# Nanobody variants against Activator of Hsp90 ATPase homologue 1/2-like C-terminal domain-containing protein

Target, from Bacteroidota: MMKRETVFSKDLPNKRLTVVREFDAPLELVWKAWTRSDMLDQWWAPKPWRAETKTMDFREGGFWLYCMKGPNGDHAWCRVDFKTIAPYQRITTGVSFCDEEGNKNPDMPTMDWRKEFSQSGDVTTVRVEISFPREADMETIIQMGFQEGFTAGLGNLDEYLQQYDQAGAVRAK

Starting nanobody, numbered sequentially along the chain: QLQLVESGGGLVQAGGSMRLSCAASRNVRFYFMGWHRQAPGKQRELVAKIEGDETDYADSVKGRFTISRDNTKNTVYLQMNSLKVEDTAVYYCAASSPFLPRAYWGQGTQVTVSS

The predicted pose of the binder on its target:
Amino acid sequence: MMKRETVFSKDLPNKRLTVVREFDAPLELVWKAWTRSDMLDQWWAPKPWRAETKTMDFREGGFWLYCMKGPNGDHAWCRVDFKTIAPYQRITTGVSFCDEEGNKNPDMPTMDWRKEFSQSGDVTTVRVEISFPREADMETIIQMGFQEGFTAGLGNLDEYLQQYDQAGAVRAK
Amino acid sequence: QLQLVESGGGLVQAGGSMRLSCAASRNVRFYFMGWHRQAPGKQRELVAKIEGDETDYADSVKGRFTISRDNTKNTVYLQMNSLKVEDTAVYYCAASSPFLPRAYWGQGTQVTVSS
């Protein structure tokens, strides 16, 4: 089995990160894994952290509110606001750090995400563009370890998808 | 990669004081940092933790131990006062975050409190 690599590209003058990753899974399954909270809770967080969804209102104008929980009672709340949704193709979102009620933390960076999904043969590609209001916000997210953490999360997804296939899973509804 | 190196352990008399240091290979200001300890035959336990300005302590050390950090030196400290024989353990520095690929641990430093 060929190991898929995560490709990170940094464009500081344009305040943009681009992440490209291929998955050996059908587009429909990859889309579900990125849009269903029960699946996101299984792969999104780098171990030993885990994601626990509080609210998932997957629609344009809805939001995903979840908590990243650590092993020693540590936690961090995140909010994802869905802007546009083109099923099986693209999602655009605003991403913020927040409290448990979803009130945004003004002292932390915000991000705009554009996720694009495509399939060629048996391979699904996910391309993520992340835009920042200022270069300093991008630098902060990089310093926080985003590249390492997100790469680990995408590796969790790869493992999740392989286990999903090996268990003989039927098409998800 | 994040590397953590503890120092400052050793032998100390009961009632004494000791300060442990944890030097990080990069800035750790955004991470959940902690000190853990493992006494012989016991499970590793959290002693103190710090995130931002927030600190918390195990009940067994509250009022005696203080965790702090110096972000200009990428270093986290554990000040241990009024030491007791039951504080004898290997002390480990740990870092975690939802943005790190795993929890990171130092090699540990031995603290031995003699009666």
């Amino acid at each position: 089995m060929m190991k898929r690599e995560t490709v990170f590209s940094k464009d500081l003058p344009n305040k943009r990160l681009t992440v490209v990753r291929e998955f050996d899974a059908p587009l429909e399954l990859v889309w579900k894994a990125w849009t269903r909270s029960d699946m996101l809770d299984q792969w999104w967080a780098p171990k030993p952290w885990r994601a626990e969804t509080k609210t998932m209102d997957f629609r344009e104008g809805g939001f995903w509110l979840y908590c990243m929980k650590g092993p020693n009672g540590d936690h961090a709340w995140c909010r994802v606001d869905f802007k546009t949704i083109a099923p099986y193709q693209r999602i655009t979102t605003g991403v913020s750090f927040c409290d448990e009620e979803g009130n945004k933390n003004p002292d932390m960076p915000t991000m705009d995400w554009r996720k694009e999904f495509s399939q060629s043969g048996d391979v699904t590609t996910v391309r993520v563009e992340i835009s920042f209001p200022r270069e300093a916000d991008m630098e902060t997210i990089i310093q926080m370890g985003f590249q390492e953490g997100f790469t680990a999360g995408l590796g969790n997804l790869d493992e999740y998808l392989q286990q999903y296939d090996q268990a003989g899973a039927v098409r998800a509804k | 990669q994040l590397q953590l190196v503890e120092s400052g352990g050793g032998l100390v008399q009961a009632g004494g004081s000791m300060r442990l240091s944890c030097a990080a290979s990069r800035n750790v200001r955004f991470y959940f940092m902690g000190w853990h300890r493992q006494a012989p035959g016991k499970q590793r336990e959290l002693v103190a933790k710090i995130e931002g300005d927030e600190t918390d302590y195990a009940d067994s050390v509250k009022g005696r131990f203080t965790i702090s950090r110096d972000n200009t030196k990428n270093t986290v400290y554990l000040q241990m006062n009024s030491l007791k024989v039951e504080d004898t353990a290997v002390y480990y520095c740990a870092a975690s975050s939802p943005f790190l690929p795993r929890a990171y641990w130092g090699q540990g430093t031995q603290v031995t409190v003699s009666s």

All structures and outcomes here are computed predictions, not laboratory measurements.

## The CDR3 loop

Step 1, S97V, is computed to be strongly unfavorable against the starting design, the initial reference. The backbone of binder S97 hydrogen-bonds to target W49, whereas the valine variant cannot be placed reliably, leaving no contacts to explain the loss.

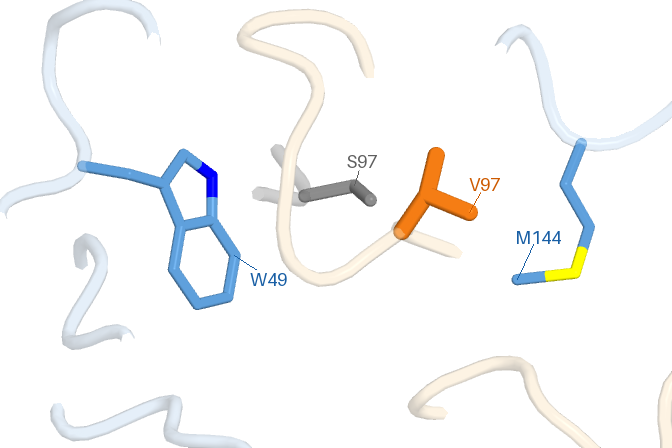
S97V near target W49 and M144, with the old side chain gray, the new one orange and target residues blue. Each close-up shows one of several predicted models, with close polar atoms joined by dashes; the text counts only contacts that most of the models share.

Step 2, S96R+F99L, leaves predicted affinity about level and is not kept. Binder R96 reaches target P71, while L99 trades the phenylalanine's contacts with target F97, G145 and G149 for I141 and F146, retaining M144. Opposing effects could be cancelling.

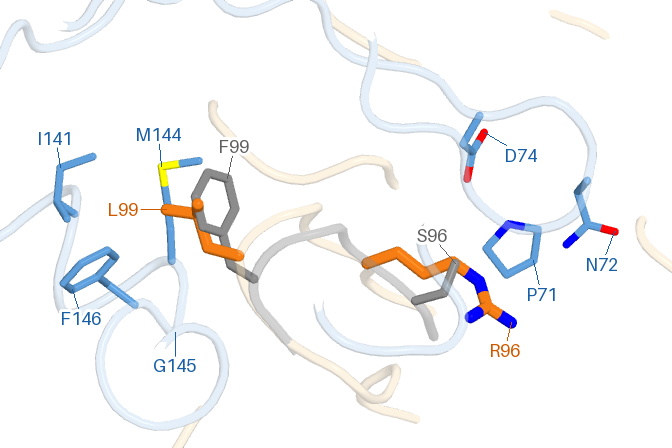
S96R+F99L among target P71, N72, D74, I141, M144, G145 and F146.

Step 3, S96G, is a predicted loss. Binder S96 only grazes target W49 and D74, and glycine makes no lasting contact. With so little contact at stake, added loop flexibility may be the cost.

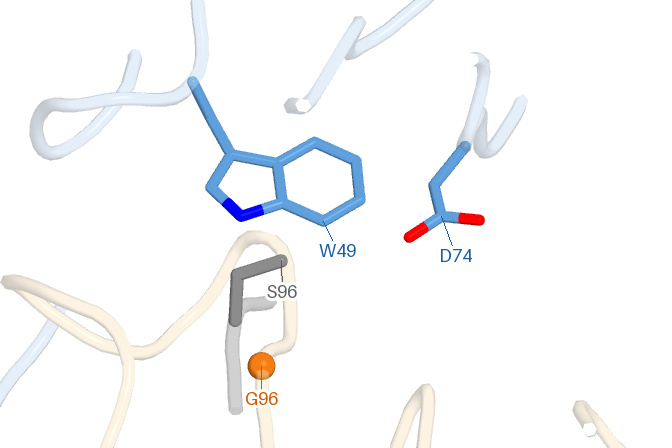
S96G beside target W49 and D74.

Step 4, S97M, is expected to reduce affinity. Methionine keeps the backbone bond to target W49 and lies against M144, but the pose shifts and binder F99 leaves target G145. The longer side chain may need more room than this site offers.

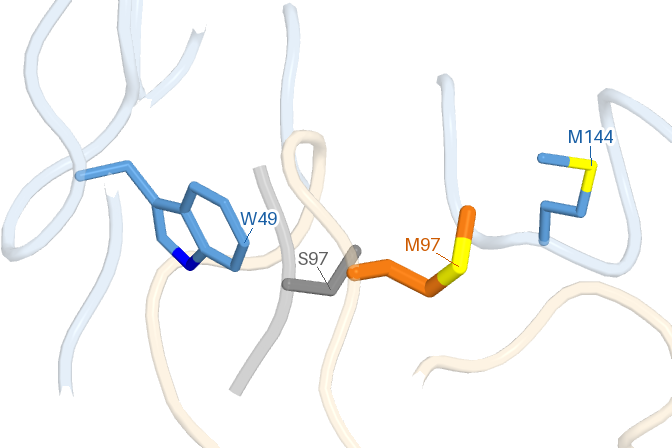
S97M with target W49 and M144.

Step 5, S97T, is predicted to be tolerated, with no clear gain, so the reference stands. Threonine retains the bond to target W49, rests against M144 and hydrogen-bonds to the M144 backbone. Since similarly shaped valine fares so poorly, the hydroxyl probably matters.

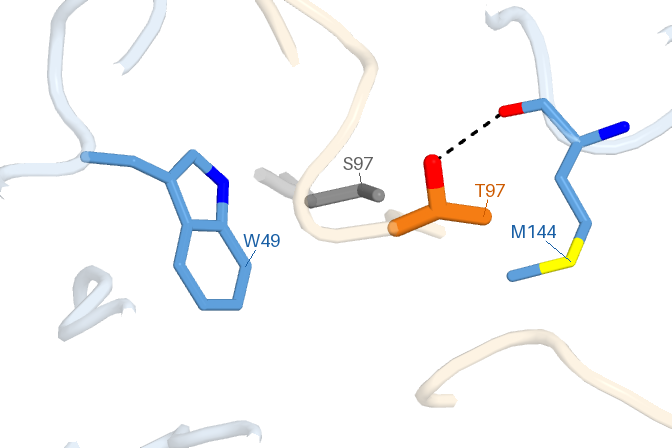
S97T with target W49 and M144.

## CDR3 and the neighboring loops

In step 6, N27R+L100V, the modelled interaction gets weaker. In CDR1, arginine loses the faint contact that N27 makes with target Q143. Binder V100 settles on target G145, where leucine only skims the nearby surface, and framework L46 loses target N72. Neither substitution can be blamed alone.

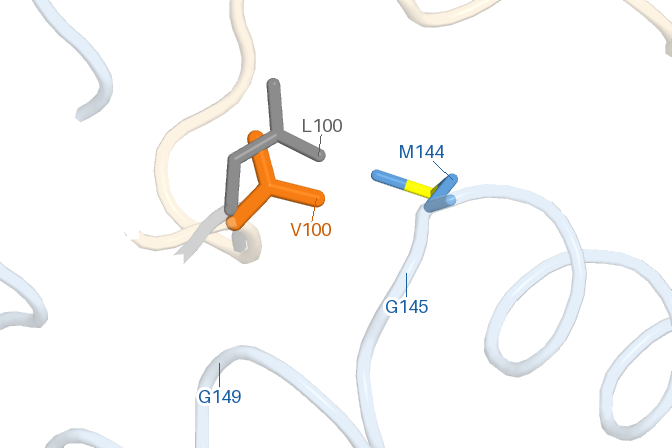
L100V near target M144, G145 and G149.

Step 7, K49V+S97D, is predicted to be severely damaging, and no dependable pose emerges. Valine cannot reproduce the salt bridge from CDR2 K49 to target D74 or its hydrogen bond to the N72 backbone. Aspartate would also bring charge near the nonpolar target W49 and M144. Either could contribute.

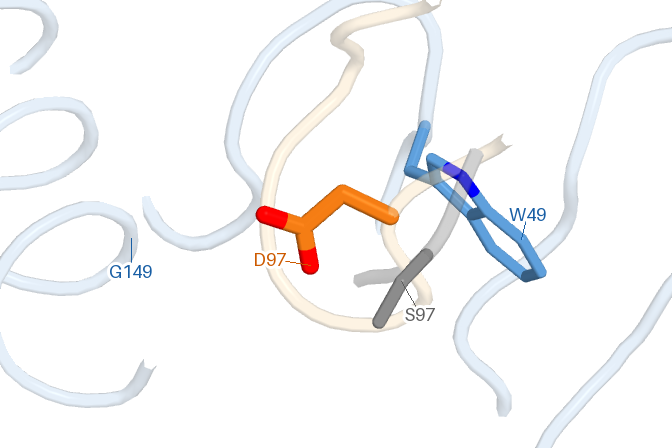
S97D laid onto the earlier design's pose, with target W49 and G149.

Step 8, F32V+L100Y, brings a large predicted loss and leaves the binding mode uncertain. The ring of binder F32 normally lies against target W49, D74 and H75, a surface valine may be too small to cover. Tyrosine meanwhile adds bulk at a lightly engaged position, so the cause is ambiguous.

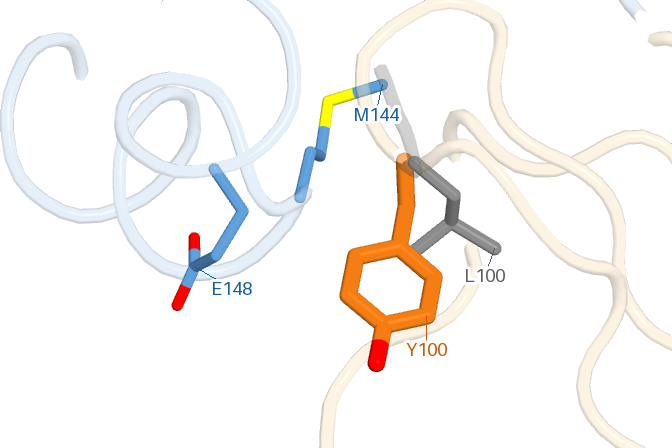
L100Y near target M144 and E148.

Step 9, R29Y+Y31R, is computed to be unfavorable. Binder position 29, previously unengaged, now meets target T140, Q143 and M144. However, R31 only brushes target M144, where Y31 packed, and binder F30 loses target T140 and M144. The new contacts seem to displace more useful ones.

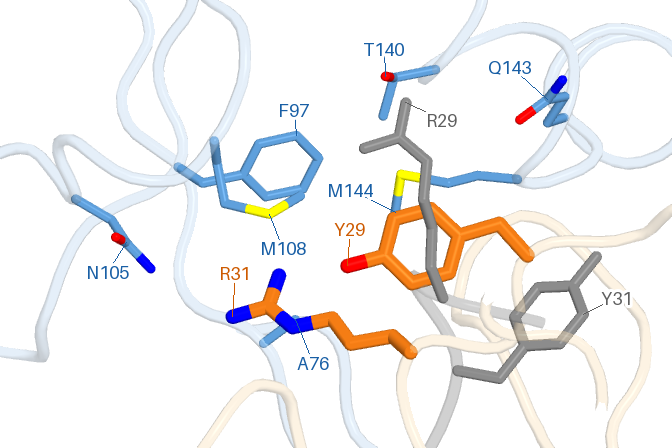
R29Y+Y31R, with the old binder laid onto the new pose, near target N105, M108, T140, Q143 and M144.

Step 10, S97T+R102G, is expected to enhance affinity and becomes the reference. Binder T97 again adds packing and a hydrogen bond at target M144, while G102, like the arginine, only grazes target K47. Binder R26 and Y31 gain contacts with target Q143. Because S97T alone is neutral, R102G appears to make the difference, by itself or together with threonine. It may relieve charge repulsion with target K47 or let the loop bend more easily.

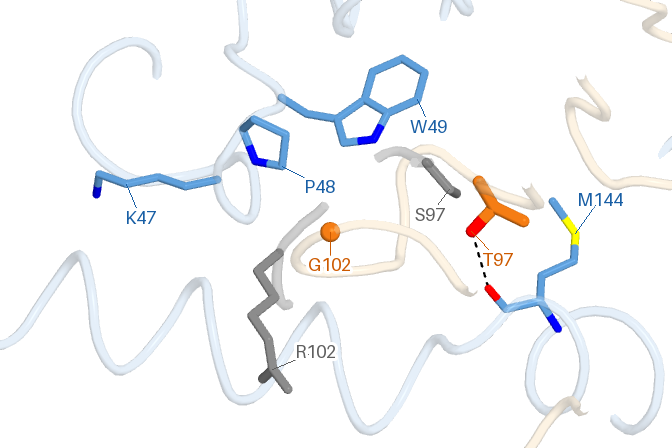
S97T+R102G with target K47, P48, W49 and M144.

## Aromatic contacts in CDR1 and CDR3

Step 11, Y31I+L100Y, is a predicted loss against this new reference. Isoleucine keeps contact with target M144 but gives up the packing and hydrogen bond that binder Y31 makes with target Q143, and binder R26 lets go of that residue too. Binder Y100 lies more firmly on target G145 and reaches E148, apparently without compensating.

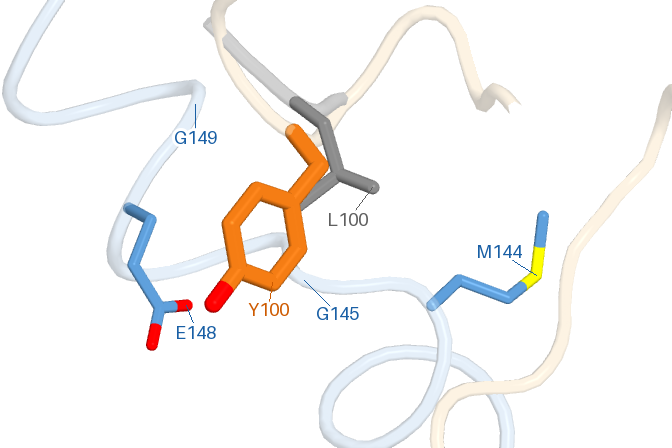
L100Y beside target M144, G145, E148 and G149.

With step 12, F32M, the modelled interaction gets weaker. Both side chains rest on target W49 and D74, so the contacts do not explain the result. A flat, rigid ring may fit better than a flexible chain.

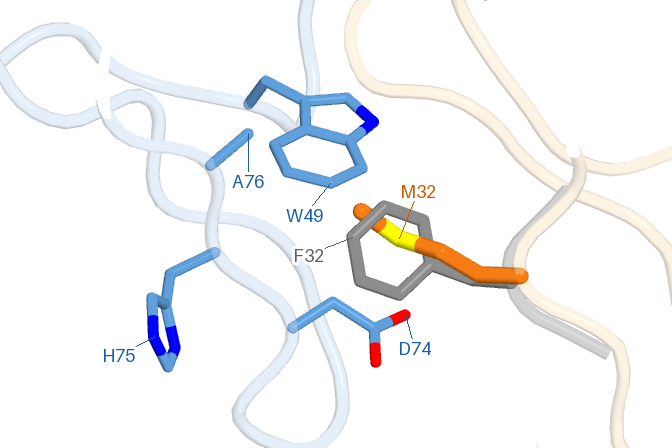
F32M with target W49, D74, H75 and A76.

Step 13, F99A, is expected to reduce affinity sharply. The backbone hydrogen bond to target G149 survives, but packing against F97, I141, M144, G145 and F146 disappears. Alanine probably leaves this hydrophobic pocket unfilled.

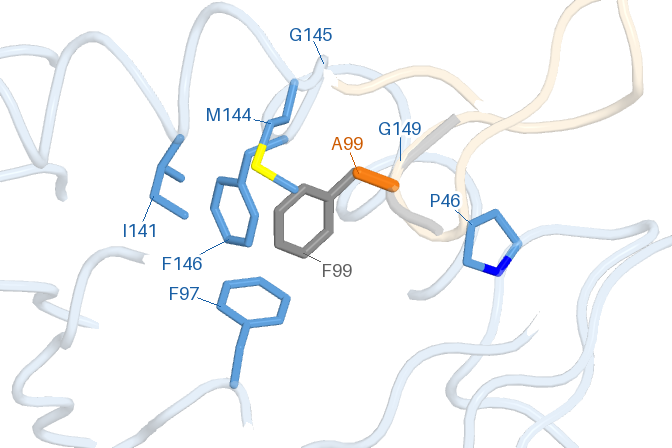
F99A among target F97, I141, M144, G145, F146 and G149.

## CDR2 and the target's N72–D74 segment

Step 14, K49Y, is computed to be highly unfavorable, with no trustworthy pose. Tyrosine lacks the positive charge that pairs binder K49 with target D74, and its ring may not fit beside target N72. This single substitution suggests that losing the lysine also matters in step 7.

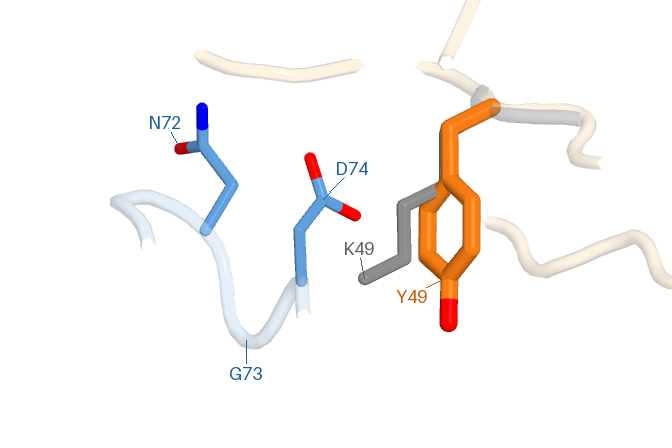
K49Y laid onto the earlier design's pose, with target N72, G73 and D74.

## The CDR3 tip

Step 15, P98R, is predicted to be tolerated but no better, and is not carried forward. Proline sits against target W49 and M68, whereas arginine runs along M68, A76 and F97 and hydrogen-bonds to the W77 backbone. These additions may be offset by lost packing on target W49, Q143 and E148.

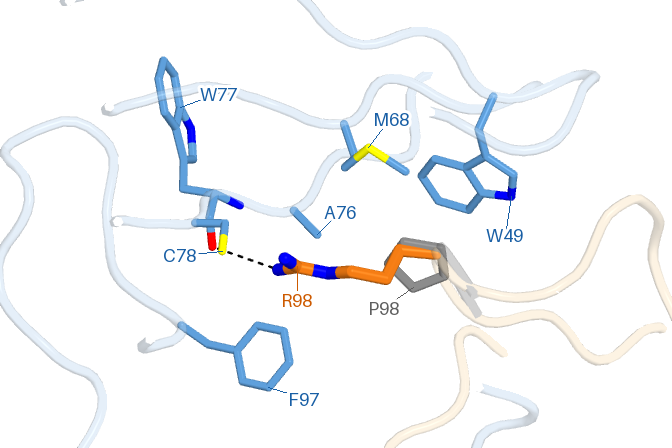
P98R among target W49, M68, A76, W77 and F97.

Step 16, F99L, is predicted to be advantageous and joins the reference. Leucine gives up target F97 and G145 but keeps I141, M144, F146 and the backbone bond to G149, while binder P101 gains target P46 and G149. Unlike alanine, leucine plausibly still fills the pocket, and it may let the loop sit closer than phenylalanine does. The level outcome in step 2 could reflect the accompanying S96R or the absence of S97T+R102G.

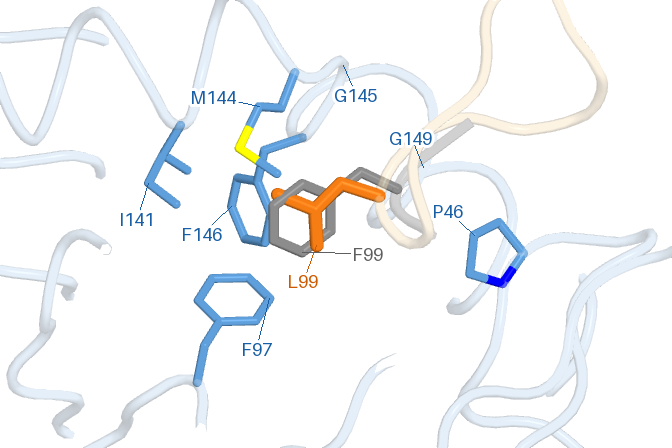
F99L among target P46, F97, I141, M144, F146 and G149.

## CDR1 along the target helix

Step 17, R26Y, is a predicted gain and is kept. Arginine contacts only target Q143, whereas tyrosine lies across E139, T140 and Q143 and hydrogen-bonds to T140. Its broad ring and hydroxyl appear to suit this partly polar helix face. Elsewhere, binder R29 gains a hydrogen bond to the target D107 backbone, and binder Y31 loses its packing on target M144.

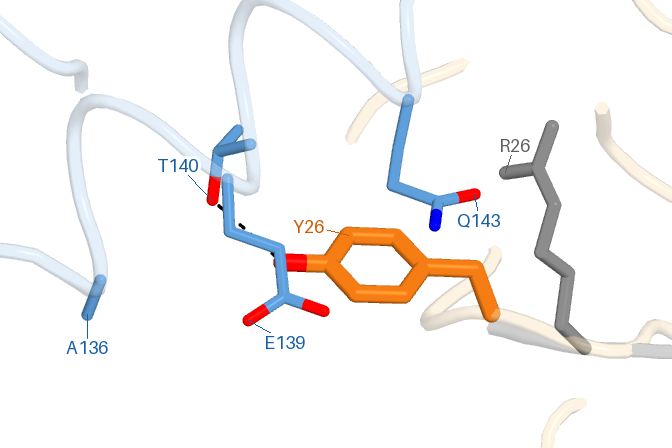
R26Y beside target A136, E139, T140 and Q143.

## The interface as a whole

The top-ranked variant carries R26Y+S97T+F99L+R102G. It is computed to be far more favorable than the start, and its interface is modelled with confidence.

Its sequence: QLQLVESGGGLVQAGGSMRLSCAASYNVRFYFMGWHRQAPGKQRELVAKIEGDETDYADSVKGRFTISRDNTKNTVYLQMNSLKVEDTAVYYCAASTPLLPGAYWGQGTQVTVSS

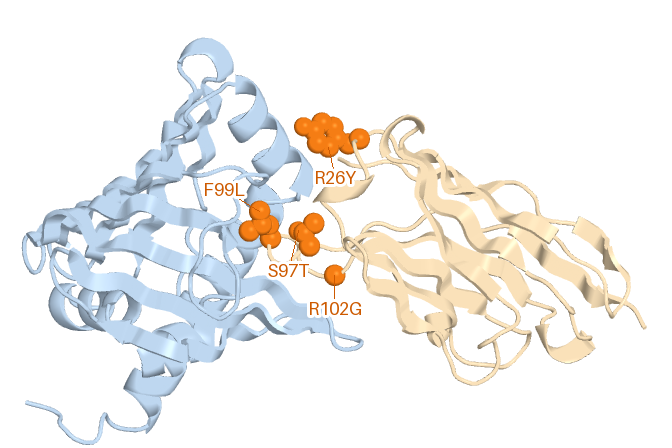
The final complex, with the target pale blue, the binder pale orange and side chains that differ from the start as orange spheres.

The predictions favor a binder whose CDR3 covers the hydrophobic surface around target W49, I141, M144 and F146. Binder position 99 needs a substantial nonpolar side chain, with leucine ahead of phenylalanine in the T97/G102 background. Position 97 prefers a small hydroxyl-bearing residue, 98 accepts proline or arginine, and glycine outranks arginine at 102 alongside T97.

Around that core, the models favor binder K49 paired with target D74, phenylalanine at 32 against target W49, and tyrosine at 26 along the helix. Binder Y31 also seems worth retaining, although it is replaced only in paired substitutions. The predictions argue against alanine at 99, valine or methionine at 97, glycine at 96, and giving up either the ring at 32 or the lysine at 49.